The target is a DUF2849 domain-containing protein from Alphaproteobacteria, possibly a single domain of it, and the starting design is a helical minibinder of 89 residues.

Target sequence: MSTLKHKGKGPQAMTANELVSGLNVWMTTDYGWSRDYADALLTEDDDQISIMDETAKAEEFANTVVGAYFIDTVDGKPARYRERFRTHGPSYDTAALINQERV

Starting design: SAEEFLEYYGYTPEDFFENLYKYLVNIGGLSEKEAKKISSEIISAFYYGKPSDSVIKAFRKEMRKAIKKVKEPFFPELALSFLELIKNQ

Folding the sequences together gives this model.
């Protein structure tokens, strides 16, 4: 029993960036990754949270992802505004602007 | 600012620089020593000044190489834009 494990408010989600692409991803109900926030596991279950933490650490070690961390959710959405931008990822228009600036 | 640019695209500076180091090693194929040298000079430039011309050249070479190699090269494209921002500060 450990009270020092991750402790957040409301259902927790896990997010990171893919190493190779740099795109924002969300841990899914089968403990994989999706670029679509709609696929994110949102949970208050301590056993699921423990699996998410272990999986994220293994995926960082394997260089699949970078910067994995838990966030709080409210009404199915990230509780803080800064994480809400991660649910959209880079916008299609923004990616096009980056490519155009390169040319 | 360069920090605001990174945050808009879903990176803290710490996560961006970790991604950069790992990218240079795992995608770029550089030794850990070479990757550390490039990433450390970019970190220093982010906080304290402009990168050296040699580091700029090496960084661009690696990111341009990655763009040709990787199917979804968002990270190396972002990294090149980031370099331009810190060159001009």
């Amino acid at each position: 029993m450990s009270t020092l494990k991750h402790k957040g408010k409301g259902p927790q989600a896990m997010t990171a960036n893919e190493l190779v692409s740099g795109l924002n991803v969300w841990m899914t109900t089968d403990y994989g990754w999706s670029r679509d926030y709609a696929d994110a596991l949102l949970t208050e279950d301590d056993d699921q949270i423990s699996i998410m933490d272990e999986t994220a650490k293994a995926e960082e070690f394997a260089n699949t992802v970078v910067g994995a961390y838990f966030i709080d959710t409210v009404d199915g959405k990230p509780a803080r505004y800064r994480e809400r931008f991660r649910t959209h990822g880079p916008s299609y228009d923004t990616a096009a602007l980056i490519n155009q600036e390169r040319v | 600012s360069a920090e605001e640019f990174l945050e808009y695209y879903g990176y803290t500076p710490e996560d961006f620089f970790e991604n950069l180091y790992k990218y240079l090693v795992n995608i770029g194929g550089l030794s850990e020593k070479e990757a550390k040298k490039i990433s450390s000079e970019i970190i220093s430039a982010f906080y304290y000044g402009k990168p050296s011309d040699s580091v700029i050249k090496a960084f661009r070479k690696e990111m341009r190489k990655a763009i040709k190699k990787v199917k979804e090269p968002f990270f190396p494209e972002l990294a090149l834009s980031f370099l331009e921002l810190i060159k001009n500060q």

The binder sits over target residues N17 to L23, a loop and its flanking strands. Binder helix 2 lies against the target's L19, V20, N63 and V66, while F74 and F75 of helix 5 cover the target's S21 to L23. From the binder's loops, G10 hydrogen-bonds through its backbone to target R86, Y11 rests on target N17 and G22, V70 touches target V20, and E72 pairs with target R35.

All structures and changes in binding described here are predicted, not measured. Each variant alters the best binder so far, called the parent sequence.

## E18K+N19A

With E18K+N19A, the binder's predicted hold on the target tightens. Both positions lie in helix 2 and keep touching target V66. The lysine adds a salt bridge to target E60, plausibly suiting that acidic neighbor better than glutamate does. The alanine gives up the asparagine's packing and backbone hydrogen bond at target L19. Elsewhere, binder D15 reaches target G67, and binder F74 forms a backbone hydrogen bond with target S21. The changes are carried forward together, their separate contributions unknown.

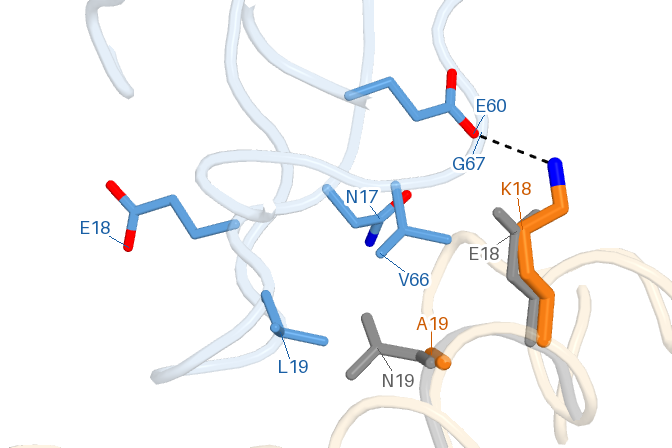
E18K+N19A near target L19, E60 and V66, with old side chains in gray, new ones in orange and target residues in blue. Only one of the repeated predictions is pictured each time, with dashes for its possible hydrogen bonds; the text counts only contacts that most of the models share.

## F5H+Y23R

Of the parent sequence and the F5H+Y23R variant, the parent is the better predicted binder. Position 5, in helix 1, has no lasting target contact with either side chain. In helix 2, R23 hydrogen-bonds to the backbone of target L19 and V20 but loses the tyrosine's packing on V20, perhaps a poor trade on this nonpolar loop. The contacts recently gained by binder D15 and F74 also disappear.

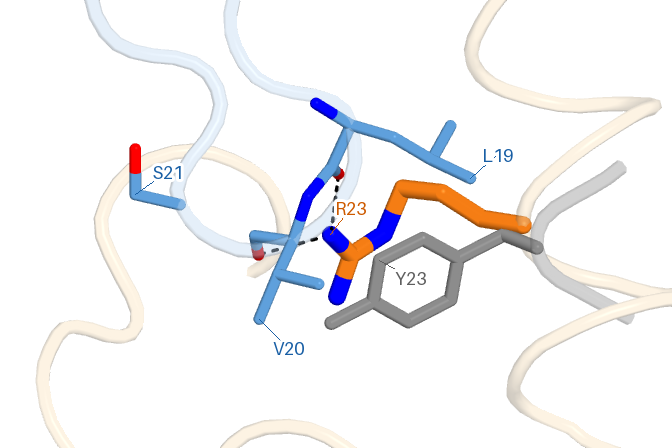
Y23R beside target L19, V20 and S21.

## K22R+E77I

If the binder takes on K22R+E77I, its engagement with the target will likely be preserved. In helix 2, R22 keeps the lysine's contacts with target L19, E60 and N63, adds a salt bridge to E60, and reaches V65 and V66. In helix 5, I77 extends the glutamate's packing on target I98 to L97 and E101. The added contacts bring no clear predicted gain, so the parent sequence stays.

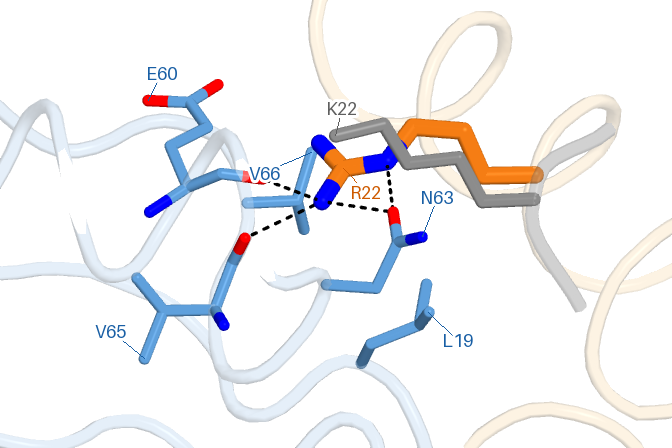
K22R among target L19, E60, N63, V65 and V66.

## Y23L+N26L

When Y23L+N26L is modeled, the complex is strongly destabilized. Binder Y23 packs on target L19 and V20 and hydrogen-bonds to the V20 backbone, whereas the shorter leucine, lacking a hydroxyl, makes no lasting contact. Further along helix 2, L26 rests on target N63, which the asparagine only grazes, and binder F74 leaves target G22. Losing the tyrosine is a plausible cause, though it is not tested alone.

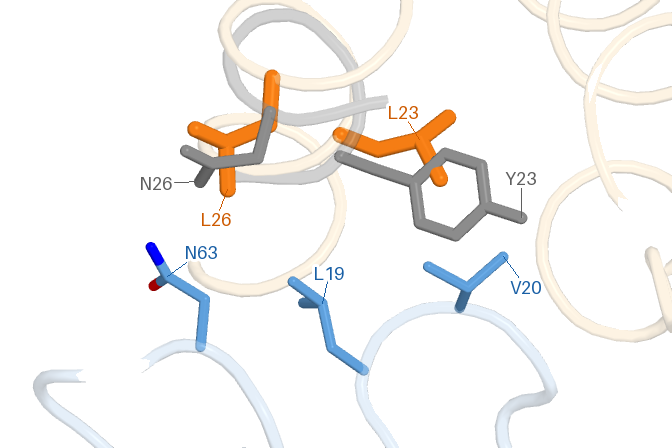
Y23L+N26L near target L19, V20 and N63.

## Y11L+F75I

With Y11L+F75I, the predicted hold on the target loosens sharply. In the parent sequence, loop residue Y11 packs on target N17 and hydrogen-bonds to the G22 backbone, while F75 covers target G22 and shares a backbone hydrogen bond with S21. Flat rings may suit the surface a glycine leaves open better than branched side chains do. The variant cannot be placed reliably, so its own contacts are unknown.

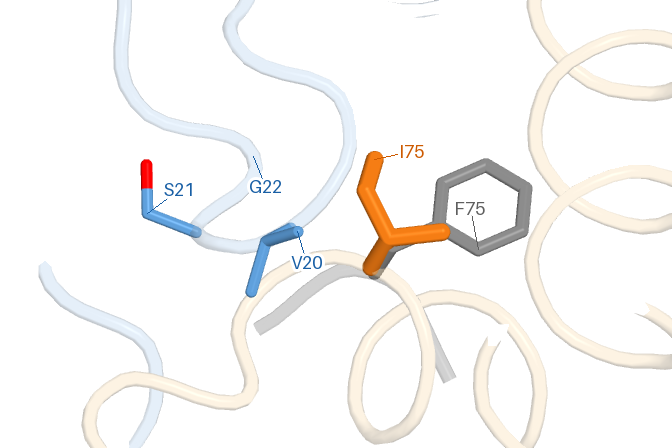
F75I near target V20, S21 and G22.

## A19L+V70I

Between the parent sequence and A19L+V70I, the predictions prefer the parent. The new leucine touches target L19 as well as V66, and I70 sits on target V20 as the valine does. Binder K22 and N26 gain some packing, but binder Y8, Y11 and D15 lose theirs on target F85, N17 and G67, respectively. These branched replacements may nudge neighboring parts of the binder out of position.

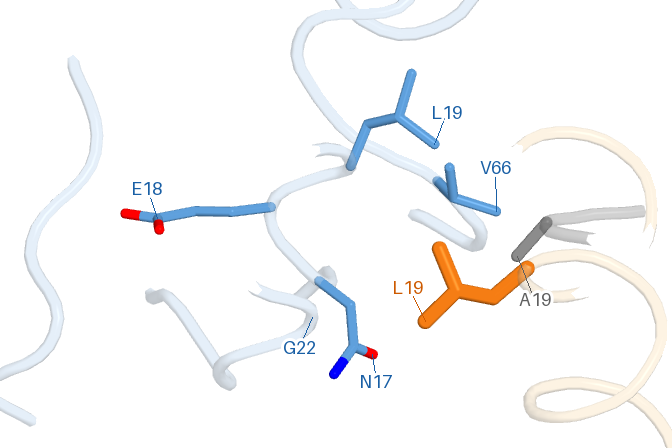
A19L facing target N17, E18, L19, G22 and V66.

## F5W+V70T

Taking on F5W+V70T will likely impair the binder's engagement with the target. W5, like the phenylalanine, makes no lasting contact. T70 replaces a valine methyl with a hydroxyl and only brushes target V20, which presumably prefers a nonpolar partner. Binder Y23 also loses its packing on target L19 and its hydrogen bond to the V20 backbone.

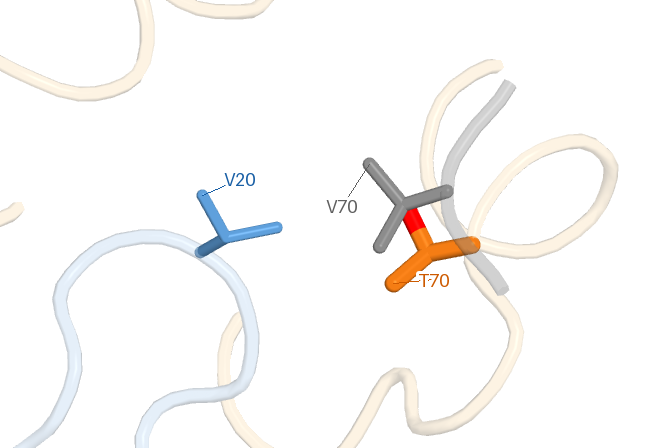
V70T beside target V20.

## Y11A+L85I

Modeling Y11A+L85I greatly destabilizes the complex, and no dependable pose emerges. Alanine removes both the ring that lies on target N17 and the hydroxyl that can reach the backbone of target G22. Binder L85, in helix 5, has no lasting target contact in the parent sequence. This second setback involving Y11 points to the tyrosine, although isoleucine could also disturb the helix.

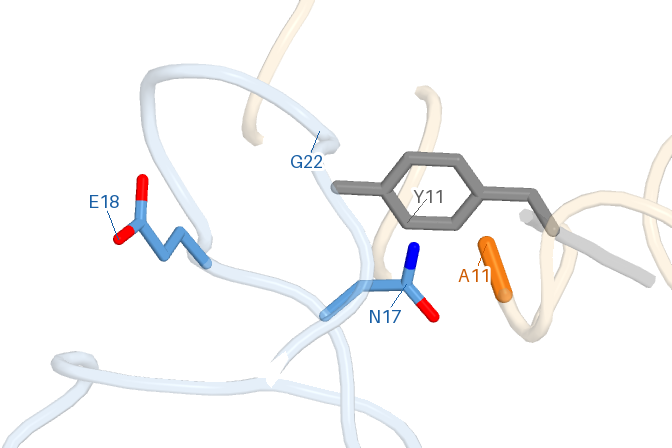
Y11A near target N17, E18 and G22.

## A19R+K22H

With A19R+K22H, the binder's computed hold becomes much looser, leaving its placement uncertain. Arginine puts a long, charged side chain where alanine meets the nonpolar target V66. Histidine, shorter than lysine and mostly neutral, may be unable to keep the packing on target L19 or the hydrogen bonds to N63 and the E60 backbone. Either change could be responsible.

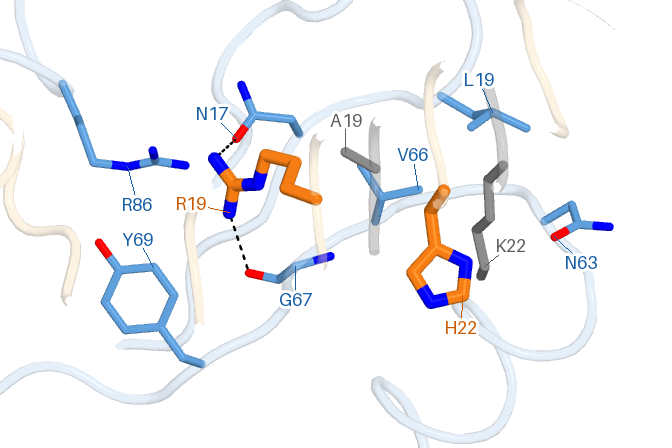
A19R+K22H near target N17, L19, N63, V66 and Y69.

## I43K+E77F

Of the parent sequence and I43K+E77F, neither is clearly the better predicted binder. Position 43, in helix 3, makes no lasting target contact before or after. F77 spreads from target I98 onto L97 and E101, binder F5 and L78 reach target L97, and binder Y9 reaches target D93. As with isoleucine at 77, extra packing along this edge seems to count for little, and the parent sequence is retained.

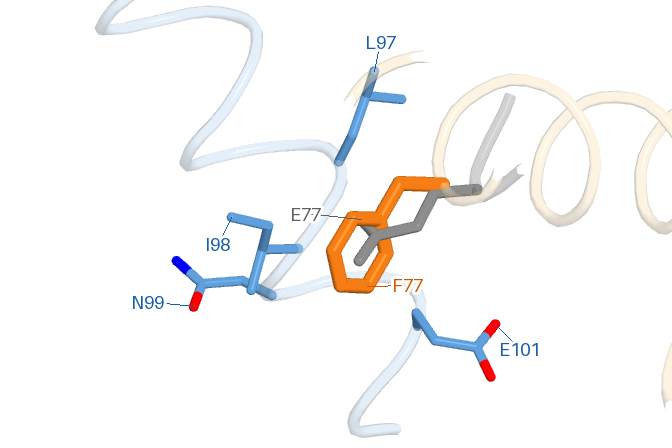
E77F against target L97, I98, N99 and E101.

## N26V+F74D

If the binder adopts N26V+F74D, its engagement will likely suffer. V26 packs on target N63, but D74 merely skims target V20, S21 and L23. The phenylalanine's packing on target G22, L23, T94 and I98 is gone, along with its backbone hydrogen bond to S21. A small, charged side chain is probably a poor fit for this largely nonpolar patch. The binder shifts, and its Y23, V70 and E77 lose contacts too.

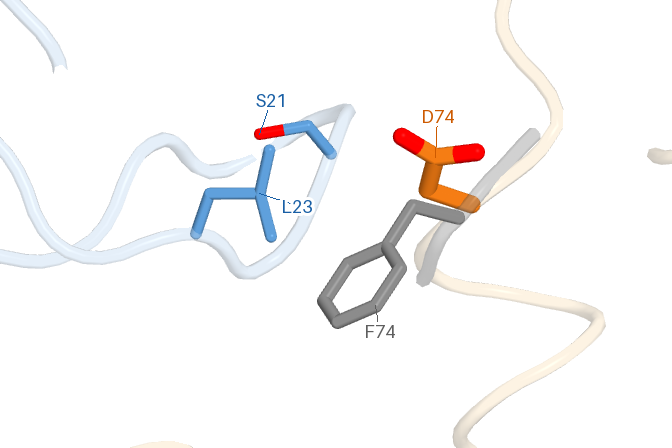
F74D near target S21 and L23, with the old binder laid onto the new pose.

## A19F+E77K

When A19F+E77K is modeled, the complex is stabilized. Where alanine touches only target V66, F19 also spans target N17, E18, L19 and G22. Since the leucine variant fares worse, the ring's flat shape may matter more than bulk alone. K77 rests on target N99 in place of I98, and its share of the gain is unknown.

The pose shifts. Binder E7 meets target F85, binder Y11 hydrogen-bonds to target N17, and binder D15 leaves target G67. Binder K22 trades its contacts with target L19 and the E60 backbone for packing on V66. This variant becomes the parent sequence.

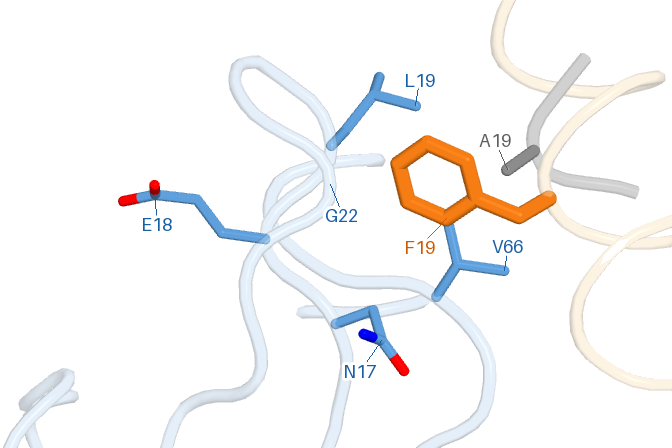
A19F across target N17, E18, L19, G22 and V66.

## F74Y+F75Y

With F74Y+F75Y, the predicted hold on the target weakens greatly. Y74 keeps target L23, loses G22, reaches T94 and L97, and forms a backbone hydrogen bond with S21, as residue 75 still does. Binder Y23 and V70 regain contacts on the target loop, while binder E7 leaves target F85. These contacts do not explain so large a drop, though burying the added hydroxyls could be costly.

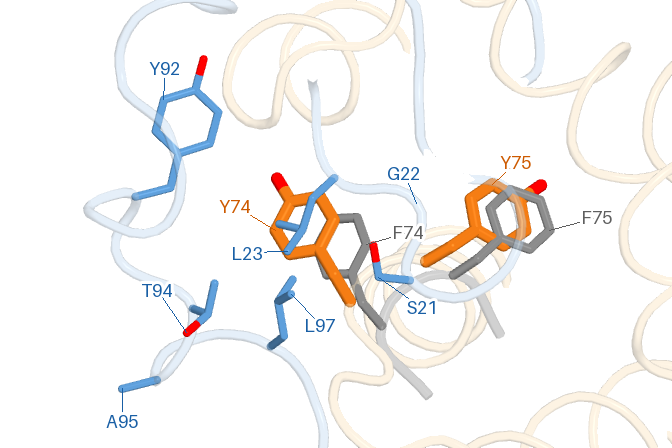
F74Y+F75Y near target S21, G22, L23, T94 and L97.

## G10R+I67H

Of the parent sequence and G10R+I67H, the parent is by far the better predicted binder. R10 packs on target F85 but loses the glycine's backbone hydrogen bond to target R86. Binder E7 and Y8 leave F85, and binder Y11 loses its hydrogen bond to target N17, although binder S81 gains one to target Q100. The loop may need a backbone shape that glycine adopts most easily. Position 67, in helix 4, has no lasting target contact either way.

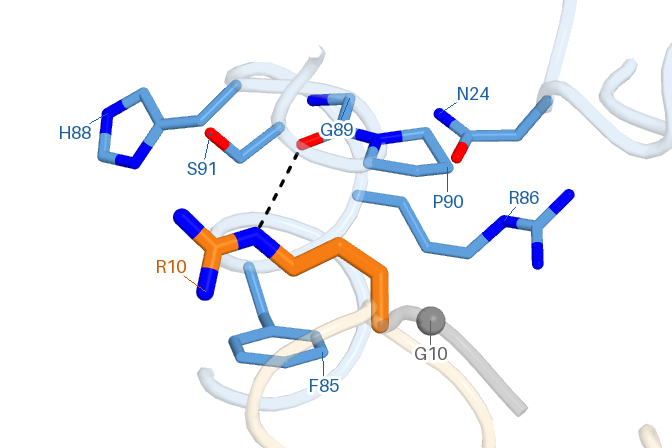
G10R near target N24, F85 and R86.

## Y8W+F75M

If the binder takes on Y8W+F75M, its engagement will likely be severely impaired. In helix 1, W8 keeps the tyrosine's packing on target F85 and adds a hydrogen bond to target D93. M75 retains the backbone hydrogen bond to target S21, and binder K77 gains one to the backbone of target L97. Nothing in these contacts accounts for the decline, but every variant replacing F75 fares badly, suggesting that this ring supports the interface or the fold.

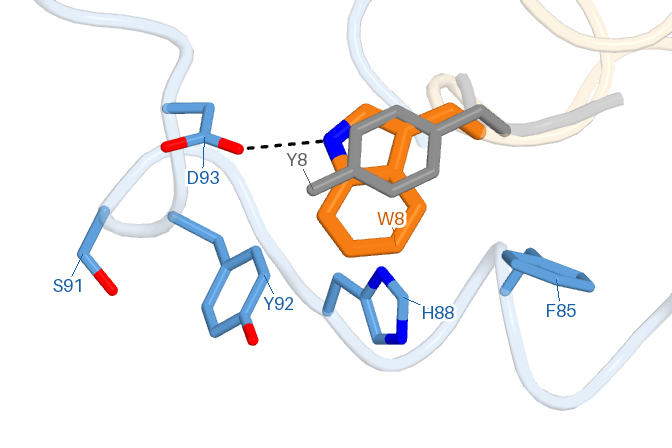
Y8W near target F85, Y92 and D93.

## G10D+I27Y

Modeled with G10D+I27Y, the complex is heavily destabilized and has no trustworthy pose. Aspartate replaces the loop glycine that hydrogen-bonds to target R86. Both an acidic and a basic replacement now accompany large predicted losses, which fits a backbone requirement better than a charge preference. Tyrosine may also be too bulky where binder I27 packs on target L19 and V20.

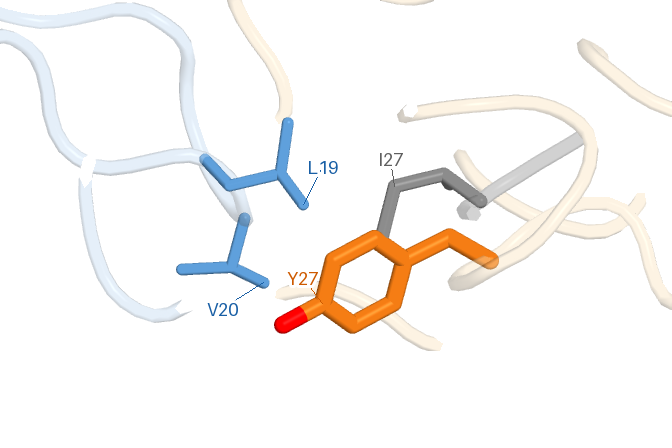
I27Y beside target L19 and V20.

## D15M+I67Y

With D15M+I67Y, the binder's predicted hold tightens. In helix 2, D15 has no lasting contact in the parent sequence, whereas M15 packs on target Y69. A flexible, nonpolar methionine is a natural partner for an aromatic ring and offers the more direct explanation. Y67, like the isoleucine, makes no lasting target contact, but an indirect contribution remains possible. Both changes pass into the parent sequence.

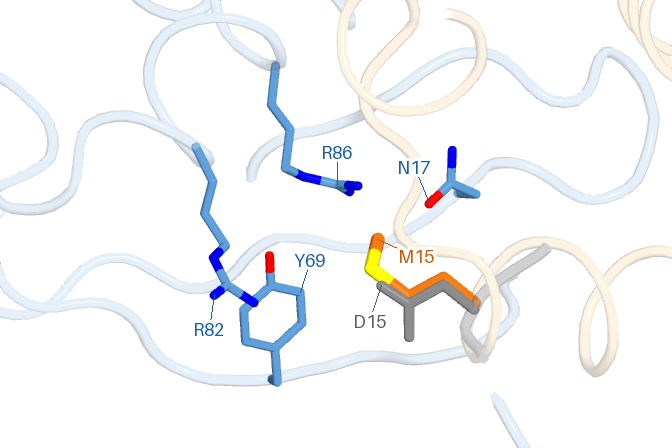
D15M near target N17, Y69, R82 and R86.

## R60I+L78P

Of the parent sequence and R60I+L78P, the parent is predicted to bind much better, and the variant cannot be docked with confidence. Binder R60, in helix 4, has no lasting target contact, and binder L78 only grazes target L97. Lost contacts therefore explain little. Proline may instead distort helix 5, which carries F74 and F75.

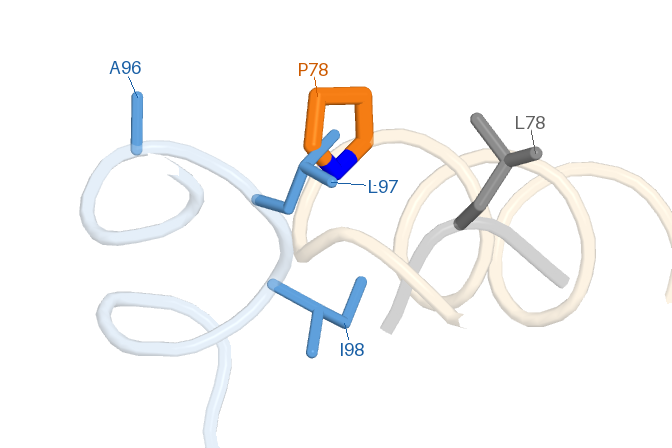
L78P near target A96, L97 and I98, with the variant laid onto the earlier design's pose.

## What the target wants

The best design carries D15M+E18K+N19F+I67Y+E77K relative to the start. It is predicted to bind far better, with a confidently modeled interface.

Final design: SAEEFLEYYGYTPEMFFKFLYKYLVNIGGLSEKEAKKISSEIISAFYYGKPSDSVIKAFRKEMRKAYKKVKEPFFPKLALSFLELIKNQ

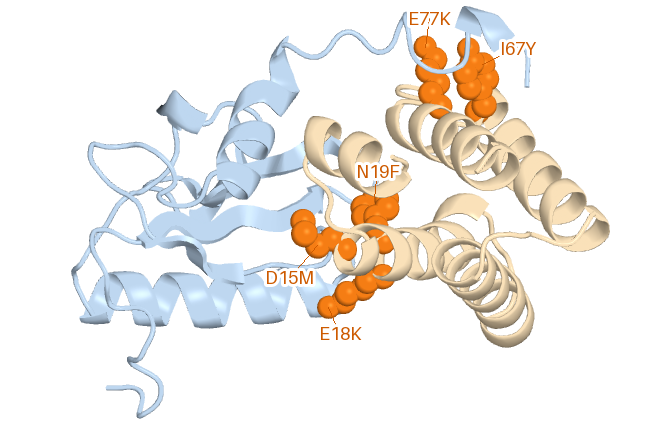
The whole final complex, with the target in pale blue, the binder in pale orange and the side chains that differ from the start as orange spheres.

The predictions favor aromatic cover over target N17 to L23. Binder F19 spans this stretch, Y11 hydrogen-bonds to target N17 and the G22 backbone, F74 packs on target G22, L23, T94 and L97, and F75 pairs with the backbone of target S21. Around that core, they favor glycine at binder position 10 for target R86, methionine at 15 for target Y69, lysine at 18 for target E60, and lysine or arginine at 22 near target V66. Binder Y8 on target F85, I27 on target L19, and E72 opposite target R35 fill out the site. Binder position 77 tolerates varied side chains.

The predictions argue against replacing binder G10, Y11, F74 or F75, even with tyrosine for the phenylalanines, and against proline in helix 5. Binder Y23 and V70 also seem best left alone, although neither makes a lasting contact in the final model. Because every variant pairs two changes, these preferences remain inferences, and added contacts alone do not ensure better predicted binding.